Q: The target is a CHAD domain-containing protein from Chromatiales, possibly just one domain of it.

Target sequence: MEPLTSSTLESLFNHGSRWLANLRRAKSARKRESVKALRQVILAARETAVYIRKLNDSDERDHDIERHLSLLWTEPGFCLEDLELKKLAKRCQIKGKHWADPGHYERSNIWQGKCWWN

Starting minibinder: QEEEEEEEELDEEIRAIIKEIMDALVFTFKLIIKLAASGDPRSAELLFKLADIFEILFEIFLALVAAEEEEEEEAKKSGDPKEKKKAKKKR

Here is the predicted structure of the unmutated complex.
Amino acid sequence: MEPLTSSTLESLFNHGSRWLANLRRAKSARKRESVKALRQVILAARETAVYIRKLNDSDERDHDIERHLSLLWTEPGFCLEDLELKKLAKRCQIKGKHWADPGHYERSNIWQGKCWWN
Amino acid sequence: QEEEEEEEELDEEIRAIIKEIMDALVFTFKLIIKLAASGDPRSAELLFKLADIFEILFEIFLALVAAEEEEEEEAKKSGDPKEKKKAKKKR
Repeated sequence: MEPLTSSTLESLFNHGSRWLANLRRAKSARKRESVKALRQVILAARETAVYIRKLNDSDERDHDIERHLSLLWTEPGFCLEDLELKKLAKRCQIKGKHWADPGHYERSNIWQGKCWWN
Repeated sequence: QEEEEEEEELDEEIRAIIKEIMDALVFTFKLIIKLAASGDPRSAELLFKLADIFEILFEIFLALVAAEEEEEEEAKKSGDPKEKKKAKKKR
């Protein structure tokens, strides 16, 4: 928590300022696409958290759910690039690839948080 | 005139998204606390996944809040009563 206070807050503030400039200049169509993309990210995150709860309770992977999660994370990535939210879009695309490839879910890869941040 | 109605609908949707993000943040945070309190090393990898999700949601939340604050600051600078009323409404 403390290591994230200074530089992370500056990064988040820079994203917010850029996002505000885009919204103020955007036509209604671009605002609608922004709303759609953000709702898709929220859905993907919520469904992932629900699945993680299931994994913690059952110890059993569900490959159908993981395929669905891959799609949920991949779709907003394309929309977010057009909105100058490149870092968020890249994070969504990385998560889509992670959930699509069962061979990449080794504990060492998850244990190394750096792979997640790229 | 019809553009104004579309803009109001979009602004209301953005406020609804903020509420949806807050709900997701609370859900994810409670789950993080539960897994962390368990002390189960098996939960460690799941905690990293949850923390990443929480950070994504929090990043979106802060971006939306910052956008609302910058609109209020711009309204104050302009001195336009119409702009100030619009910024208040978004709260």

A: Every structure and outcome here is a computational prediction, and none is an assay measurement.

Q: True or false: compared with the starting design, the binder swaps I21L, L31Y and K49S change binding very little.

A: False; predicted binding deteriorates. On the binder's first helix, Leu21 and Tyr31 keep their predecessors' target partners, Ile42 and Arg53. On the second, Ser49 lacks lysine's reach and loses target Trp99. The binder also repositions, drawing its Leu10 away from target Ser28 and Arg32. No single swap can be blamed, and none is kept.

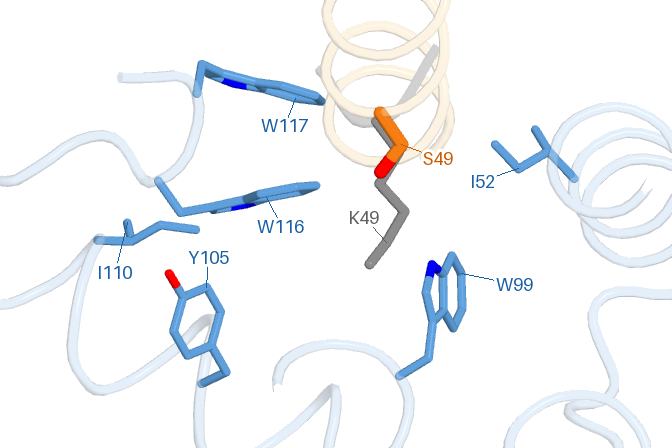
K49S near target Ile52, Trp99 and Tyr105, with the old side chain gray, the new one orange and target residues blue. In every panel, a dashed line is a polar contact in that particular model; the description keeps to bonds found in a majority of the models.

Q: Tighter or looser binding after E20D?

A: Neither, really, in the prediction. This first-helix position gives up a backbone hydrogen bond with target Arg46 and now touches target Ile42. The shorter acid still forms a salt bridge with target Arg39, which may be what matters. The starting design stays.

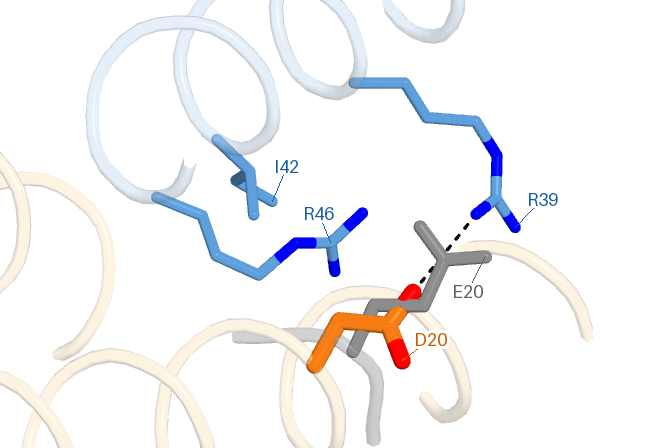
E20D with target Arg39, Ile42 and Arg46.

Q: Does the L10F mutant retain, exceed or fall short of the starting design's binding?

A: It is predicted to exceed it. Early in the first helix, leucine lies against target Ser28, Lys31 and Arg32. Phenylalanine keeps Lys31 and trades the others for Leu20, Leu23, Arg24 and Val35, so its broad ring probably covers a greasy patch that leucine underuses. The binder resettles, and its Glu6 gains a hydrogen bond to target Ser28. This becomes the best design so far.

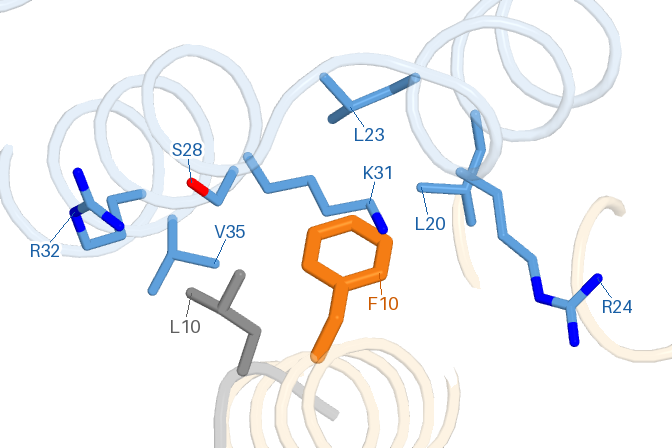
L10F among target Leu20, Leu23, Arg24, Lys31 and Val35.

Q: True or false: against the best design so far, I53L makes little difference.

A: True, as modelled. In the second helix, leucine keeps isoleucine's contacts with target Ala45 and Thr48 and adds Ala49 and Trp73. The binder moves, however, and its Ala24 leaves target Arg46, perhaps offsetting the gain. Ile53 stays.

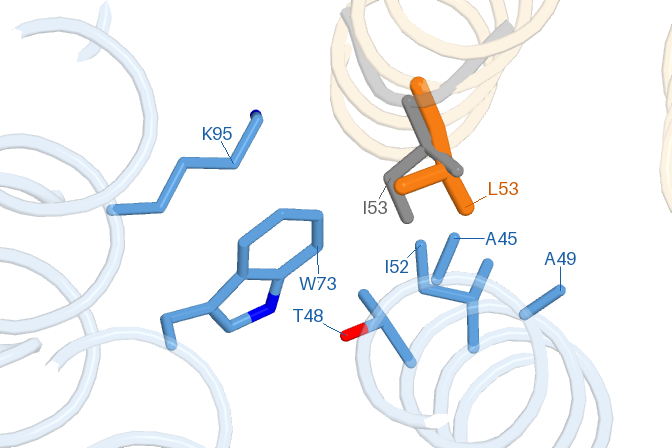
I53L with target Ala45, Thr48, Ala49 and Trp73.

Q: Tighter or looser with I14L, R42K and E55R?

A: Neither, by prediction. Binder Leu14 still meets target Leu20, and binder Lys42 preserves the salt bridge to target Asp59. The second-helix charge reversal at 55 replaces a salt bridge to target Arg91 with likely repulsion, but the new arginine reaches Leu4 and hydrogen-bonds to the backbone of Glu2 on the target, possibly compensating. None is adopted.

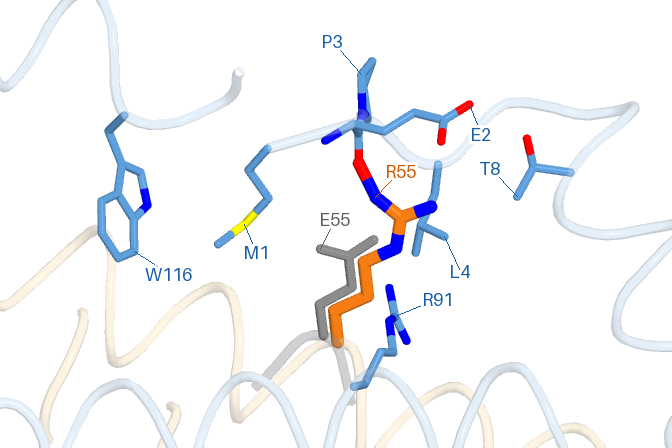
E55R with target Glu2, Leu4 and Arg91.

Q: Does a mutant with K49V, I53T and E83W retain, exceed or fall short of the best design so far?

A: It retains the predicted binding. On the second helix, Val49 exchanges target Trp99 and Tyr105 for Ile52, while Thr53 keeps target Ala45 but loses Thr48. Third-helix position 83 makes no lasting contact either way. Lysine's reach to those aromatic rings seems dispensable here. The swaps are dropped.

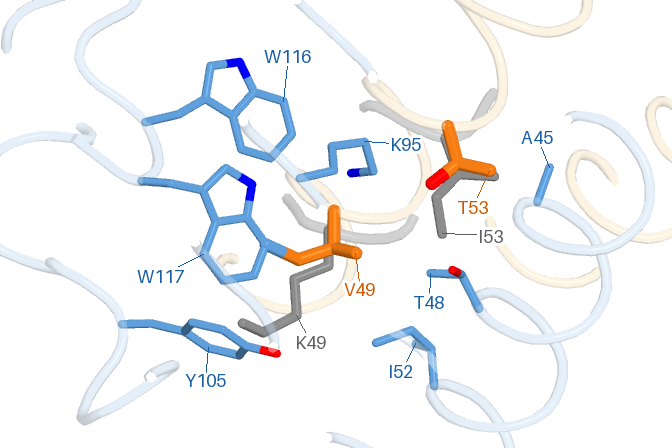
K49V and I53T near target Ala45, Thr48, Ile52 and Tyr105.

Q: True or false: E7T, E70T and K86Q leave binding much as it is.

A: True, in the calculation. Binder position 7 only grazes target Arg24 and Lys31 with either residue, threonine at 70 inherits glutamate's hydrogen bond to target Ser17, and third-helix position 86 stays unengaged. These peripheral swaps are not kept.

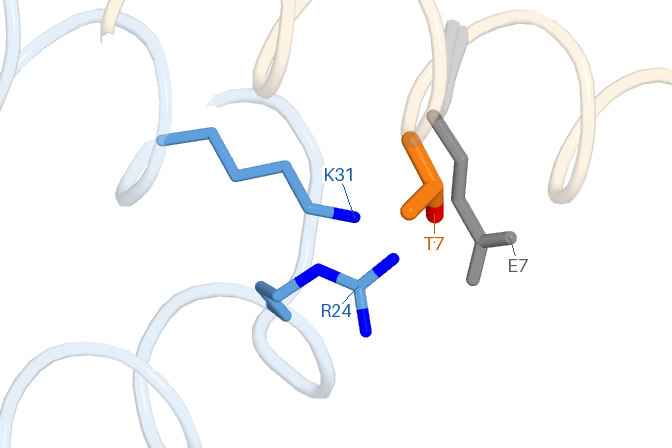
E7T near target Arg24 and Lys31.

Q: Tighter or looser after L46A?

A: Predicted binding hardly moves. The second-helix leucine rests against target Ile52 and Asn56, which alanine scarcely reaches. Removing that much hydrophobic surface often has a cost, and the contacts don't explain its absence. Leu46 stays.

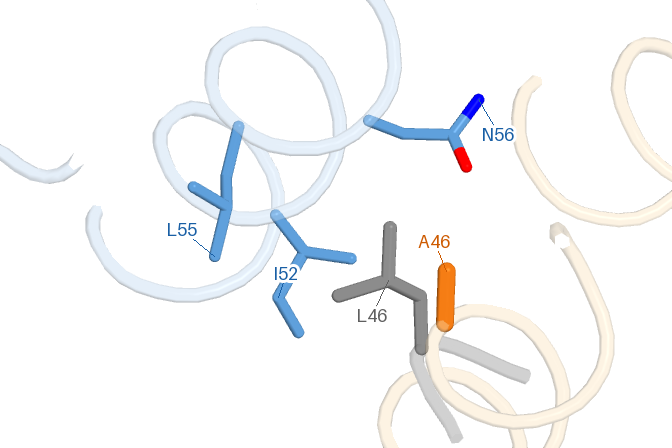
L46A with target Ile52, Leu55 and Asn56.

Q: With E45A, F48S and L50Y, is the binding of the best design so far retained, exceeded or not reached?

A: The prediction falls far short. All lie in the second helix, where positions 45 and 48 have little contact with the target before or after. Binder Leu50 sits against target Ala49 and Ile52, and tyrosine loses Ile52. Its bulk and hydroxyl may fit this nonpolar spot poorly, though the swaps aren't separated. All are discarded.

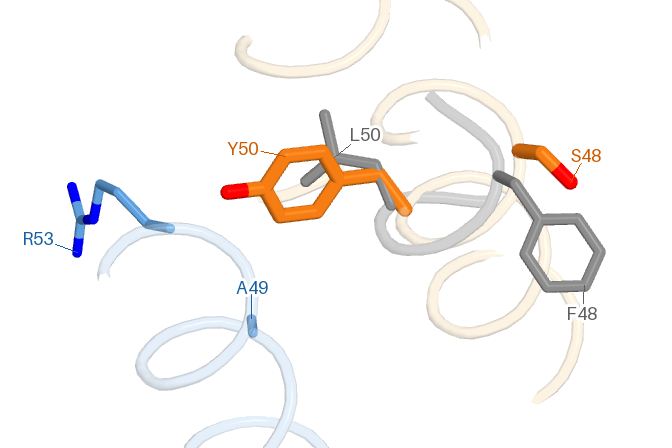
L50Y and F48S near target Ala49 and Arg53, with the old binder laid onto the new pose.

Q: True or false: A63E changes binding very little.

A: False; predicted binding improves. The second-helix alanine just brushes target Gly16 and Ser17, and glutamate finds no consistent partner. Elsewhere, binder Glu20 gains target Ile42, while binder Glu59 loses its salt bridge to target Arg91. These contacts don't account for the improvement. A63E joins L10F in the best design so far.

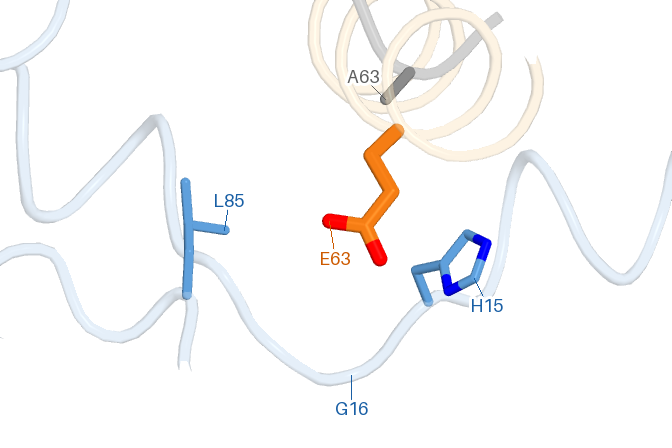
A63E near target His15, Gly16 and Leu85.

Q: Tighter or looser with the binder swaps F27Y, E55D and R91L?

A: Neither, as computed. First-helix Tyr27 keeps the ring against target Ala49 and Val50 but loses Arg53. Binder Asp55 still pairs with target Arg91, and the binder's own last residue, 91, remains unengaged. The ring and the charge both survive, which may explain the tie. Nothing is carried forward.

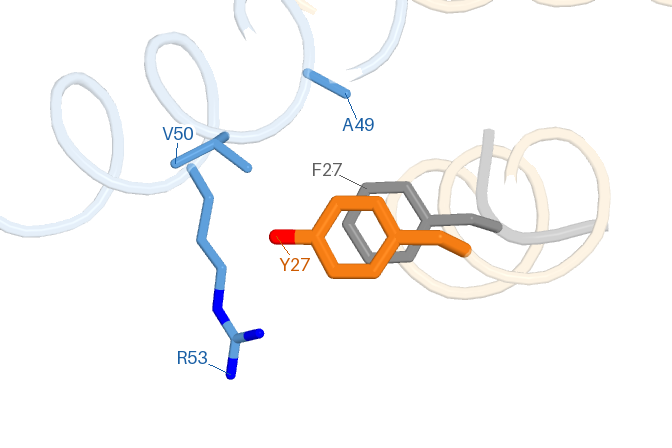
F27Y with target Ala49, Val50 and Arg53.

Q: Does the mutant with F10W, I17T and L35V retain, exceed or fall short of the best design so far?

A: It is predicted to fall short. Along the first helix, Trp10 loses phenylalanine's contacts with target Leu20 and Leu23 and picks up Arg32. Thr17 hydrogen-bonds to target Arg39 but gives up Val35 and Leu38, while binder Val35 still meets target Asn56. The binder also moves. Lost hydrophobic contact is a plausible cause, and the set is dropped.

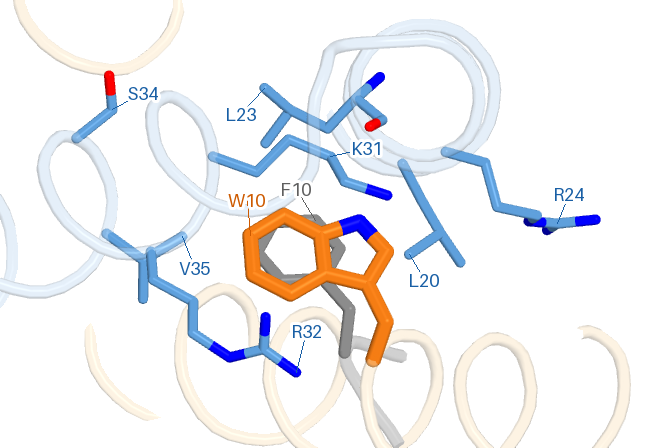
F10W with target Leu20, Leu23, Arg24, Lys31, Arg32 and Val35.

Q: True or false: L35V alone has little effect.

A: True, as predicted. Valine touches target Asn56 as leucine does, and binder Lys34, Ser38 and Asp40 replace Ser43 in hydrogen-bonding to it. That points to F10W, I17T or both for the previous loss. Leu35 stays.

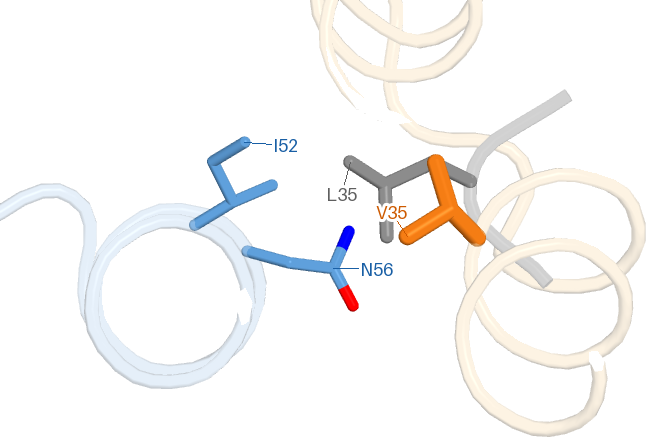
L35V with target Ile52 and Asn56.

Q: Tighter or looser after F48A?

A: Neither, in the model. This second-helix position has no persistent target contact with either side chain. Losing the ring therefore seems unlikely to explain the large drop with E45A, F48S and L50Y, although serine differs from alanine. Phe48 stays.

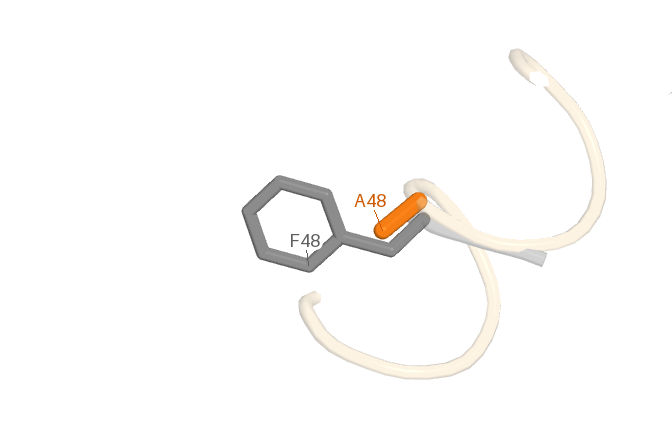
F48A, with no target residue close enough to be drawn.

Q: Do D11I, L31I and I56L together retain, exceed or fall short of the best design so far?

A: They exceed it in predicted binding. First-helix Ile11 trades aspartate's salt bridge with target Arg24 for nonpolar contact with that residue. Binder Ile31 keeps target Ala49 and Arg53, and second-helix Leu56 keeps target Trp73, Arg91 and Lys95. Binder Glu13 gains a salt bridge to target Arg39, though some other contacts go and binder Arg42 nears the like-charged target Arg107. The overall fit may be better, but no swap can be singled out. All enter the best design so far.

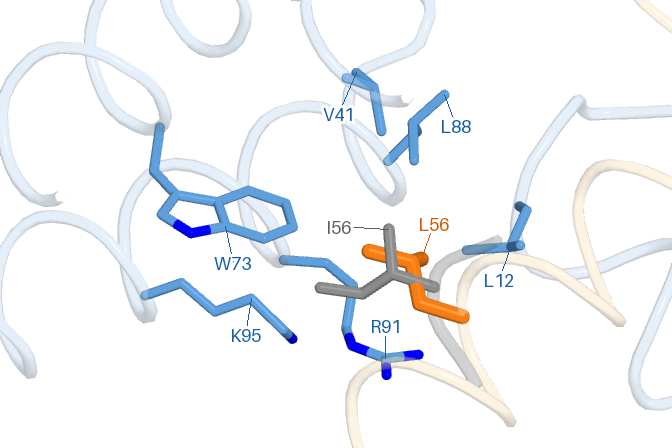
I56L with target Trp73, Arg91 and Lys95.

Q: True or false: E45L changes binding very little.

A: True, by prediction. This second-helix position moves from Tyr105 to Glu106 in a target loop. Binder Arg42 parts from target Arg107, and binder Leu46 from Tyr105, so relieved repulsion may balance lost contact. Glu45 stays.

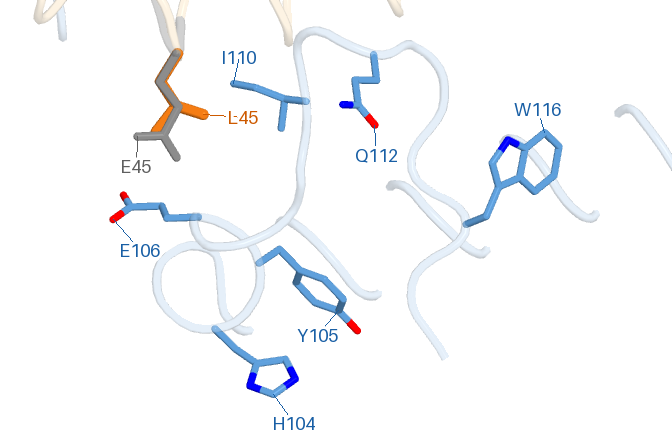
E45L near target His104, Tyr105 and Glu106.

Q: Tighter or looser after E74M?

A: Neither is predicted. Late in the second helix, glutamate and methionine alike fail to engage the target consistently, so the added hydrophobic surface presumably goes unused. The swap is not kept.

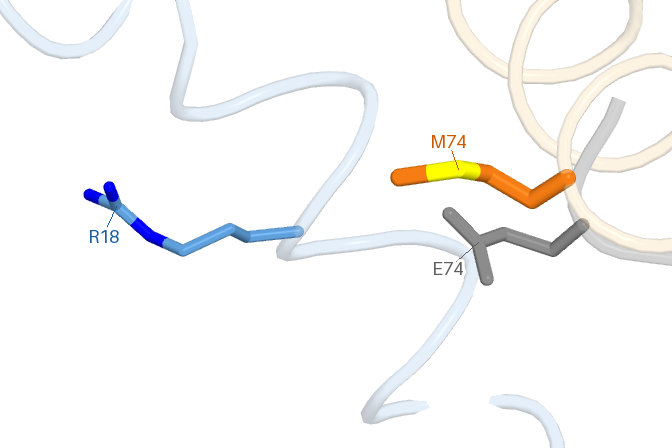
E74M near target Arg18.

Q: Which design comes out best overall?

A: The one carrying L10F, D11I, L31I, I56L and A63E. Its predicted binding is far better than the starting design's, and its interface is modelled with confidence.

Final sequence: QEEEEEEEEFIEEIRAIIKEIMDALVFTFKIIIKLAASGDPRSAELLFKLADIFELLFEIFLELVAAEEEEEEEAKKSGDPKEKKKAKKKR

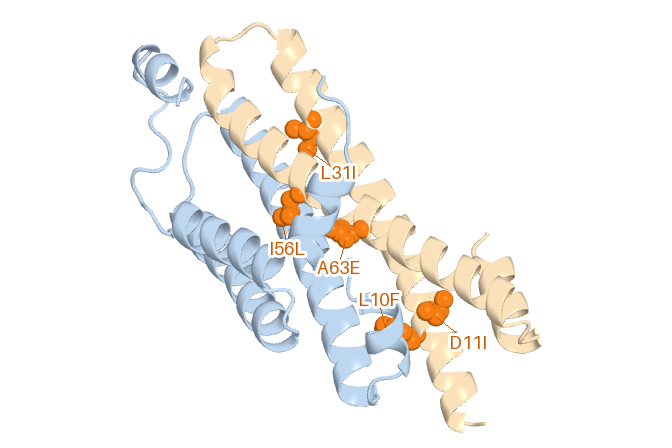
The final complex, with the target pale blue, the binder pale orange and side chains that differ from the start as orange spheres.

Q: What does this target want from a binder?

A: The predictions favor two helices presenting nonpolar side chains, edged with acids. The clearest preference is phenylalanine at binder position 10, against target Leu20, Leu23 and Val35. Binder Ile17 covers target Val35 and Leu38, a ring at 27 meets Ala49 and Val50, Leu50 meets Ala49 and Ile52, and Leu56 lies against Trp73. Isoleucines at 11 and 31 and leucine at 56 are supported only as a group. Glutamate is favored at 63, where the final model places it against target Leu9, Leu12 and Phe13, though the reason is unclear.

Binder acids at 13 and 20 pair with target Arg39, and those at 52, 55 and 59 with target Arg91; aspartate is tolerated at 20 and 55. The substitutions at binder positions 35, 45, 46, 48, 53 and 74, each made singly, bring little predicted change.

The predictions argue against tyrosine at 50, tryptophan at 10 with threonine at 17, and the combination of I21L, L31Y and K49S, with the caution that each appears only alongside other swaps.